# Recognition of a DUF2314 protein by a minibinder

The target was a DUF2314 domain-containing protein from the bacterial family Weeksellaceae, and its designed partner was a helical minibinder of 77 residues.

Target sequence: MDRIQRGEEPIIFSLSEDDKEMNSAIELANKTLIDFDEALKFSENENFALKIRYDINNKLEHIWAVNIEKIDDDYFGIIDNLPNSVIDIKLTDKVKIEKDKISDWMFSKKGKLLGGFTIRVIRNRMSQLEKEKFDKEFILSID

Starting binder: MFELSKNMSDEEIYQAVRKRLRELFPSKDDDYIDEAAEYAFELISAMLRNDPDPEEQARFLKSFAITYFAELLFKKN

Predicted complex (target, then binder):
Amino acid sequence: MDRIQRGEEPIIFSLSEDDKEMNSAIELANKTLIDFDEALKFSENENFALKIRYDINNKLEHIWAVNIEKIDDDYFGIIDNLPNSVIDIKLTDKVKIEKDKISDWMFSKKGKLLGGFTIRVIRNRMSQLEKEKFDKEFILSID
Amino acid sequence: MFELSKNMSDEEIYQAVRKRLRELFPSKDDDYIDEAAEYAFELISAMLRNDPDPEEQARFLKSFAITYFAELLFKKN
Repeated sequence: MDRIQRGEEPIIFSLSEDDKEMNSAIELANKTLIDFDEALKFSENENFALKIRYDINNKLEHIWAVNIEKIDDDYFGIIDNLPNSVIDIKLTDKVKIEKDKISDWMFSKKGKLLGGFTIRVIRNRMSQLEKEKFDKEFILSID
Repeated sequence: MFELSKNMSDEEIYQAVRKRLRELFPSKDDDYIDEAAEYAFELISAMLRNDPDPEEQARFLKSFAITYFAELLFKKN
């Protein structure tokens, strides 16, 4: 059973006014993107990822990209899941990530999650028991 | 140690990926590991054509799994 299932509604990510907490998290991610950029310079930081908004079939979907590189002002990464309708691009190579499509960022430092603002919104909506299960399985610590 | 080569069969690659995911996430149910391994296998097979070093393969798989499982718990799609 999926706790966030609501019939035909978008399940997790929406840019509608219905989810003000998620929109605030996206805004915070965009405002703090420079922290992500600075973190890329340090070898102790790991697991860099950017969350990308796609408009597919009149629904907003968001998909993480990993193995992030920044070349000049451009971001590149490997999309970890795409709907079949867009799979005809070269998934084996890094794809360019448009800044205005970024909806979250994250990295880890010494096993701790930095960023992940949209992840934190969803986690905060969990019951205490669900949070404990999530935290046990999410191998990064969340403060 | 997680290490892949271009000479491995598809089945060998899949099993190595699945084994590594189980090691990284020992508490996850098998269904979640199996599904993640199917997605990661597709992407890692593509990466192997470019002959990435073992550390790049390991970094990708870990980062993939972290973001995949983080979204899966509250996503329907």

The site on the target combined nonpolar side chains from strands (W64, V66, I78), helices (I119, I122, F134) and a loop (F138, I139, L140) with polar groups such as N47, D80 and E137. The starting binder met this surface mainly through helix 3.

All structures and outcomes described here were computed, not measured. Each mutant of the binder was made from, and compared with, the baseline, meaning the best design up to that point.

## R49K/E71L/F74R

Predicted affinity was far lower for R49K/E71L/F74R, and no reliable complex emerged. In helix 3, E71 had formed a salt bridge with target K51 and a hydrogen bond with target W64, while F74 lay against target I122. R49, in helix 2, only grazed target T92. Removing the polar links or bringing a charge into nonpolar surroundings could each have been costly, but their effects were not separated.

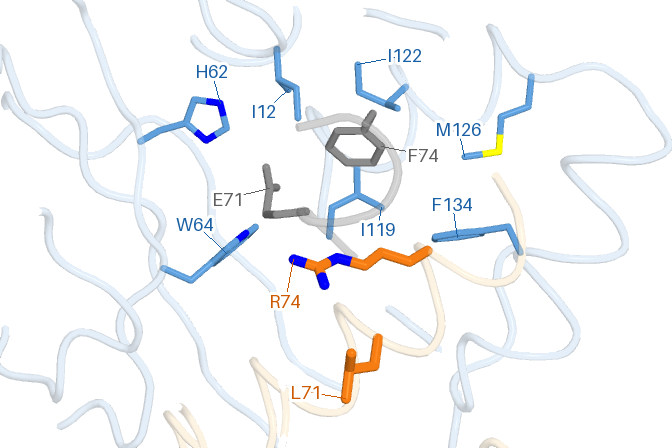
F74R and E71L overlaid on the baseline pose near target W64, I119 and I122, with old side chains gray, new ones orange and target residues blue. The close-ups each come from a single predicted structure, whose polar contacts are dashed; some don't hold up in repeat predictions, and the text doesn't count them.

## S63P

S63P was far inferior by the score, and its placement became uncertain. The serine had hydrogen-bonded to target N47 and touched target V66. Proline lacks both the hydroxyl and a backbone NH, so it may have disturbed helix 3 as well as removing that bond.

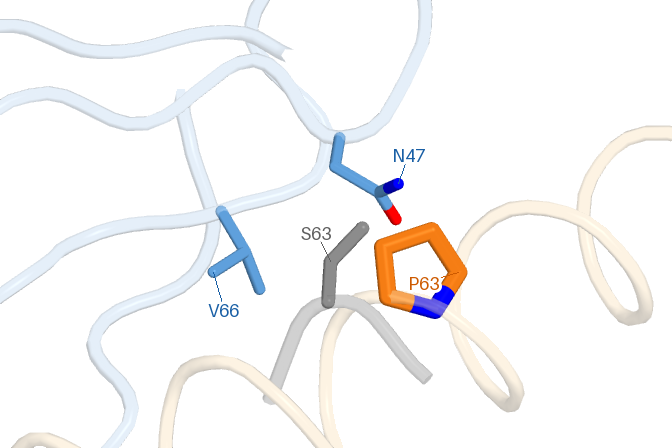
S63P overlaid on the baseline pose beside target N47 and V66.

## F64Y

F64Y left predicted affinity about level and was not kept. Either ring on helix 3 rested against target D80, and the added hydroxyl found no steady partner. New contacts elsewhere, including binder F69 with target F134 and E137, brought no evident advantage.

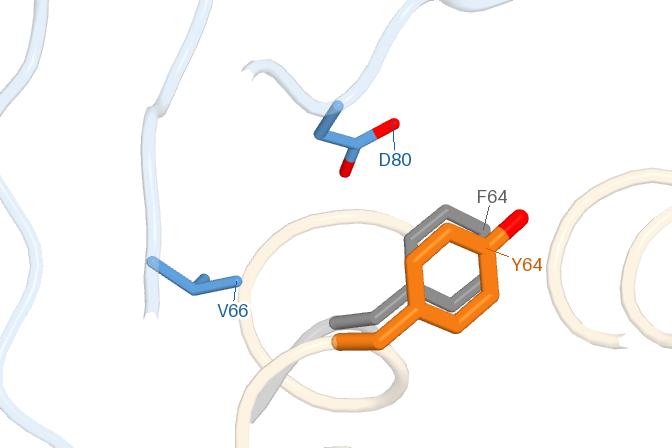
F64Y with target V66 and D80.

## I66G

With I66G, predicted affinity was much lower and the binding mode was unresolved. The isoleucine had reached from helix 3 to target N47, F138, I139 and L140. Glycine probably left this largely nonpolar patch uncovered, and it also tends to weaken helices.

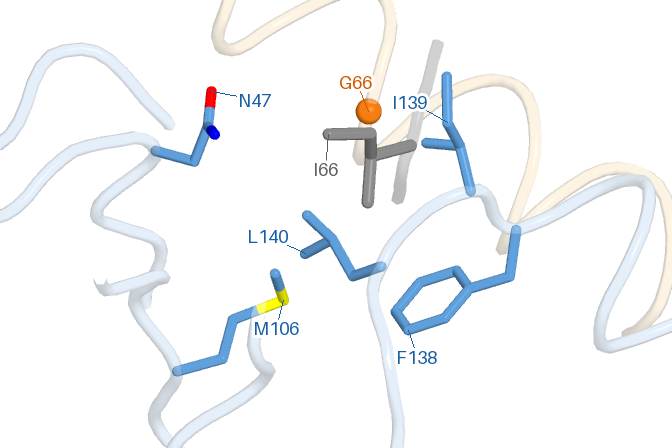
I66G among target N47, F138, I139 and L140.

## Y39S

The Y39S mutant was markedly inferior by the score and had no dependable pose. Y39, in helix 2, had only brushed target N81, too little to explain the result. The ring may have supported the binder's own fold.

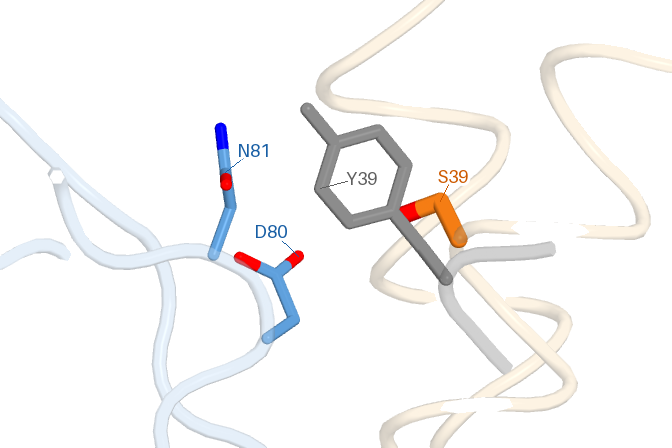
Y39S overlaid on the baseline pose near target D80 and N81.

## A70G

Predicted affinity was lower for A70G. The alanine methyl on helix 3 had touched target I119, whereas glycine held no lasting contact. The binder shifted, bringing its L43 against target I78, but this apparently did not offset the lost packing or the greater backbone flexibility.

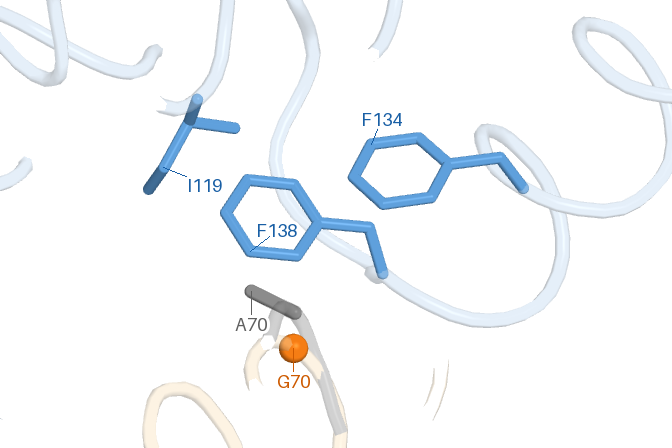
A70G with target I119, F134 and F138.

## K76M

K76M was comparable to the baseline by the score, so the starting design remained in place. Near the end of helix 3, lysine had only skimmed target I12, and methionine made no persistent contact. The charge seemed to matter little at this margin.

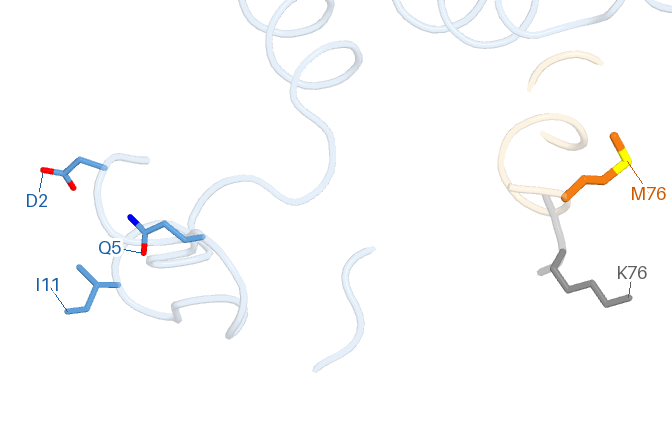
K76M near target D2, Q5 and I11.

## T67I

T67I gave higher predicted affinity and became the baseline. Threonine, in helix 3, had touched target W64 and V66 and hydrogen-bonded to target D80. Isoleucine gave up that bond and lay against target A49, W64, D80 and M106, suggesting that nonpolar bulk was worth more here than a hydroxyl.

The pose also shifted. Binder K62 gained a salt bridge with target E46 and binder F74 reached target M126 and F134, while binder A70 left target I119.

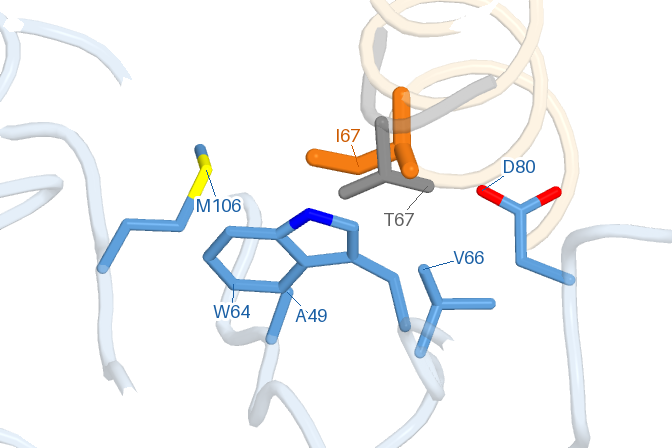
T67I among target A49, W64, V66, D80 and M106.

## Y39D/L43R/F64S

Y39D/L43R/F64S was far inferior by the score and could not be placed with confidence. In the baseline, Y39 and L43 of helix 2 had covered target D80 and L82, and target I78, respectively; binder F64 also met target D80. All three became polar or charged side chains. An aspartate near target D80 might have been repelled, although that mutation was not tested alone.

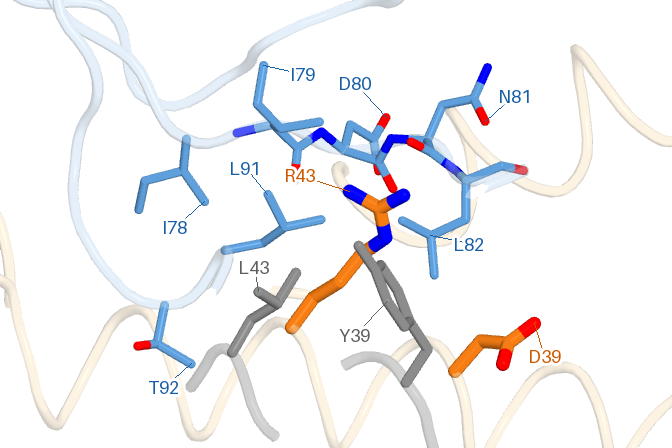
Y39D and L43R overlaid on the baseline pose near target I78, D80 and L82.

## K62A/S63Y/A70F

Predicted affinity was far lower with K62A/S63Y/A70F, and no convincing pose remained. These helix 3 mutations removed the lysine paired with target E46 and the serine bonded to target N47, and enlarged the alanine next to target F138. Lost polar contacts and crowding by the new rings were both plausible causes.

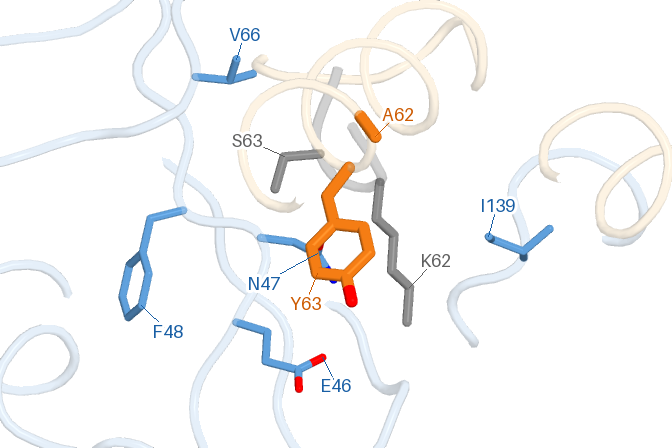
S63Y and K62A overlaid on the baseline pose beside target E46, N47 and V66.

## Y68F

On the T67I baseline, Y68F was greatly inferior by the score, with no settled binding mode. Y68, in helix 3, had made a backbone hydrogen bond to target D80. Phenylalanine has the same backbone, so this contact did not readily explain the loss.

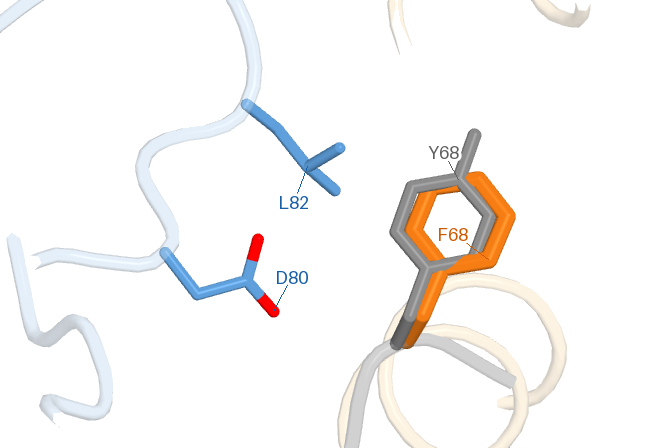
Y68F with target D80 and L82.

## K62T

K62T had much lower predicted affinity and left the complex poorly defined. Threonine could not replace the lysine's salt bridge to target E46, and its branched side chain is less suited to a helix. The result suggested that this charge pair helped to position helix 3.

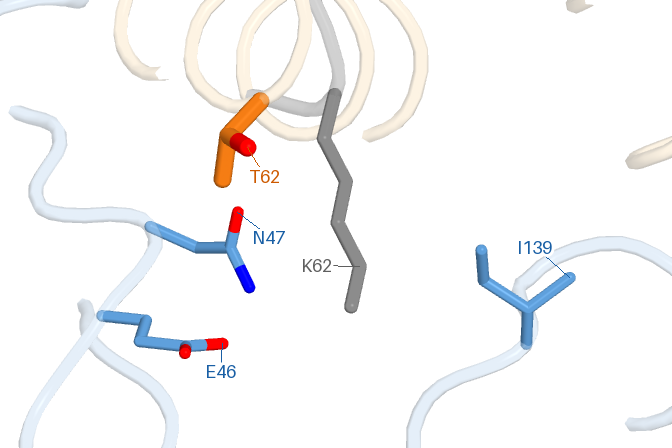
K62T overlaid on the baseline pose near target E46, N47 and I139.

## L43R/P52Y/F64S

L43R/P52Y/F64S was far superior by the score and joined T67I in the baseline. In helix 2, L43 had touched target I78. In the shifted pose, arginine formed a salt bridge with target D80, hydrogen-bonded to its backbone and lay along target L91 and T92. Loop residue P52 had lacked a steady contact, but tyrosine now covered target I78 and bonded to the backbone of target T92 and K94. In helix 3, S64 offered target D80 a hydrogen bond in place of a ring.

Binder Y39 also gained a hydrogen bond to target D80, and binder K28 traded its salt bridge with target E137 for a bond to that residue's backbone. Binder I67 drew away from target A49 and D80.

Surrounding the aspartate with donors while keeping target I78 covered offered a reasonable explanation. Yet L43R/F64S had fared very poorly alongside Y39D, so keeping Y39, adding Y52 or both appeared to matter. No single mutation could be credited.

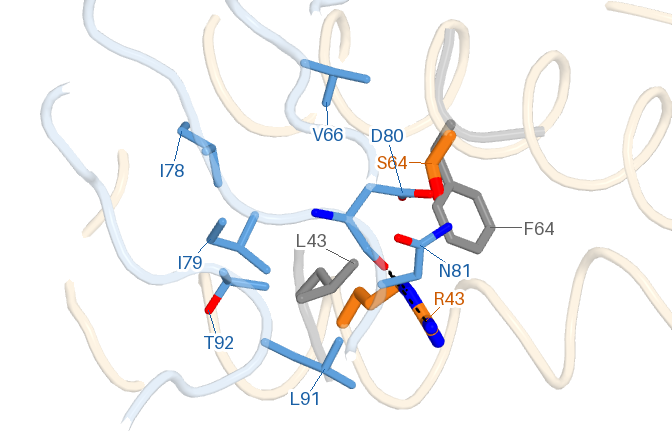
L43R and F64S with target I78, D80, L91 and T92.

## K75H

Predicted affinity was essentially unchanged by K75H, which was not retained. Late in helix 3, lysine had grazed target P10, and histidine made equally faint contact with target Q5 and I11, as expected of a peripheral position.

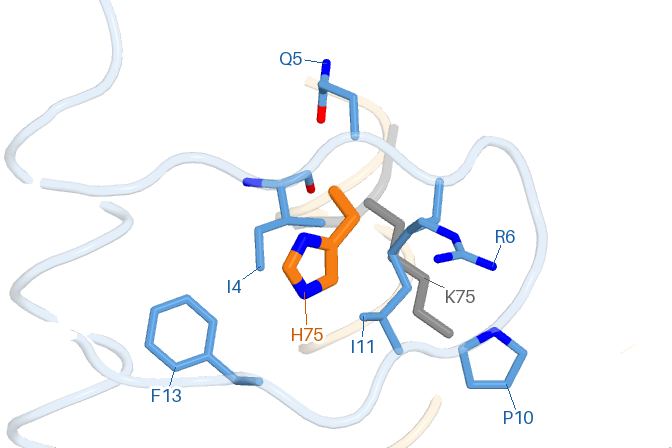
K75H near target Q5, P10 and I11.

## R59E/K62V/E71D

R59E/K62V/E71D proved far inferior by the score. Along helix 3, position 59 still touched target N67, and position 71 stayed marginal. V62, however, lost the salt bridge to target E46 and most of the contact with target N47. That agreed with the other mutations of K62, although the binder's more negative charge or the shorter side chain at 71 could also have contributed.

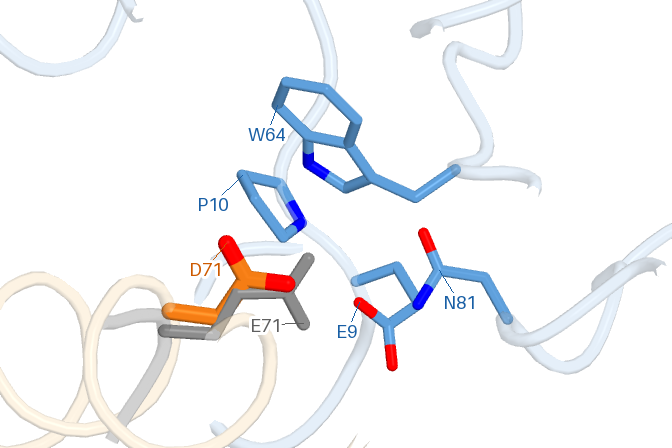
E71D with target E9, P10, W64 and N81.

## F60Y

F60Y had lower predicted affinity. The helix 3 ring kept its contacts with target V66, N67, I78 and D80, reached target T92, and added hydrogen bonds to target D80 and the backbone of target I79. Binder R43 lost its contact with target T92. These changes gave no clear reason for the decline; perhaps burying the hydroxyl cost more than its bonds returned.

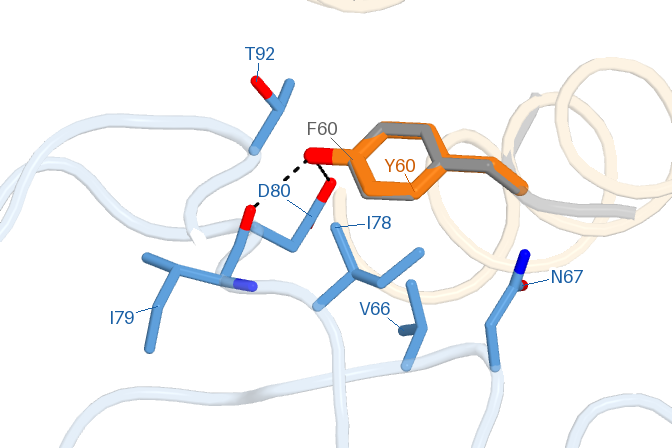
F60Y among target V66, I78, I79, D80 and T92.

## Y68F with L43R/P52Y/F64S/T67I present

This time Y68F was superior by the score, and it was carried forward. Neither ring at this helix 3 position had a steady target contact, while binder F60 gained packing against target T92 and lost it against target N67. The benefit was presumably indirect, and the contacts did not establish its cause. The same mutation had thus given opposite outcomes on different baselines.

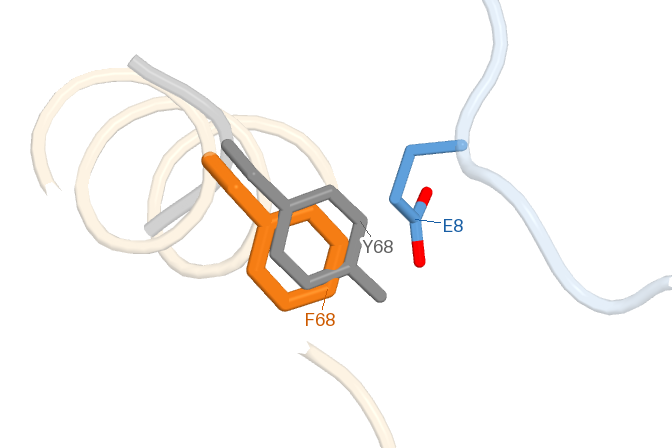
Y68F with target E8.

## S63A/E71D/L73F

Predicted affinity was far lower for S63A/E71D/L73F, all in helix 3. Alanine preserved packing against target N47 and V66 but lost the hydrogen bond to the former. D71 bonded to target N81, which glutamate had only brushed. F73 kept contact with target F134 but exchanged target E137 and F138 for target M126. The missing serine bond and the altered packing were both possible causes.

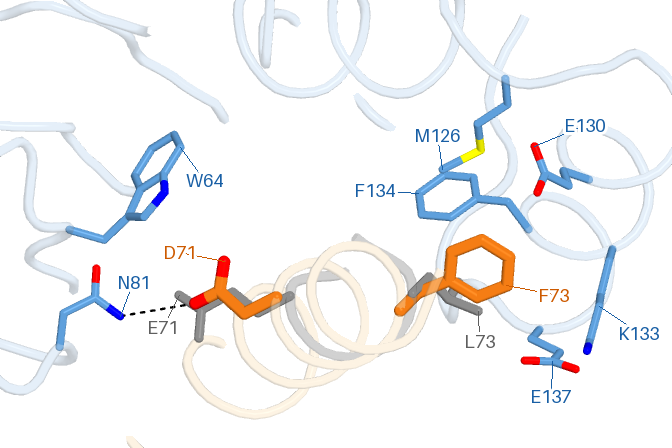
L73F and E71D with target N81, M126, F134 and E137.

## The final design

The best design carried L43R/P52Y/F64S/T67I/Y68F. It was far superior to the starting binder by the score, and its interface was predicted with confidence.

Final binder: MFELSKNMSDEEIYQAVRKRLRELFPSKDDDYIDEAAEYAFERISAMLRNDYDPEEQARFLKSSAIIFFAELLFKKN

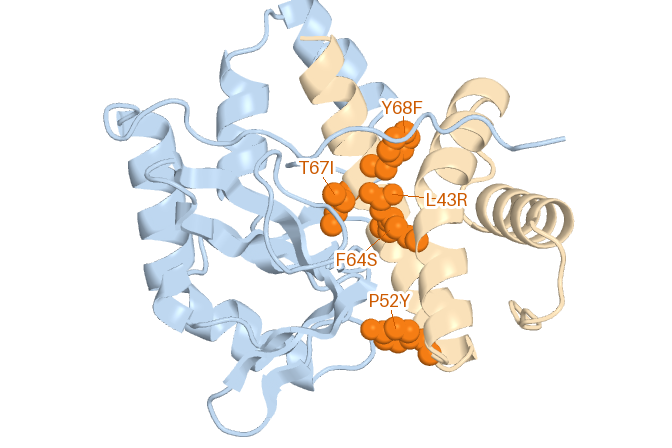
The final complex, with the target pale blue, the binder pale orange and side chains that differ from the start as orange spheres.

## What the predictions favored

The predictions favored a nonpolar face on binder helix 3: F60 against target V66 and I78, I66 against the target loop at F138 to L140, I67 against target W64, and L73 and F74 around target F134. Alanine suited binder position 70 better than glycine. Beside this face, the preferred polar groups were a positive charge at binder position 62 for target E46 and a small hydroxyl side chain at 63 for target N47.

Around target D80, the favored arrangement was a set of hydrogen-bond donors, binder Y39, R43 and S64, accompanied by binder Y52 over target I78. The evidence supported these residues as a combination.

The predictions disfavored glycine or proline on the contact face of helix 3, loss of binder K62, a small polar residue at 39 and an added hydroxyl at 60. Binder positions 75 and 76 tolerated the mutations tried. Extra hydrogen bonds did not guarantee higher predicted affinity, and phenylalanine at binder position 68 was favored only after the surroundings of target D80 had been remodelled.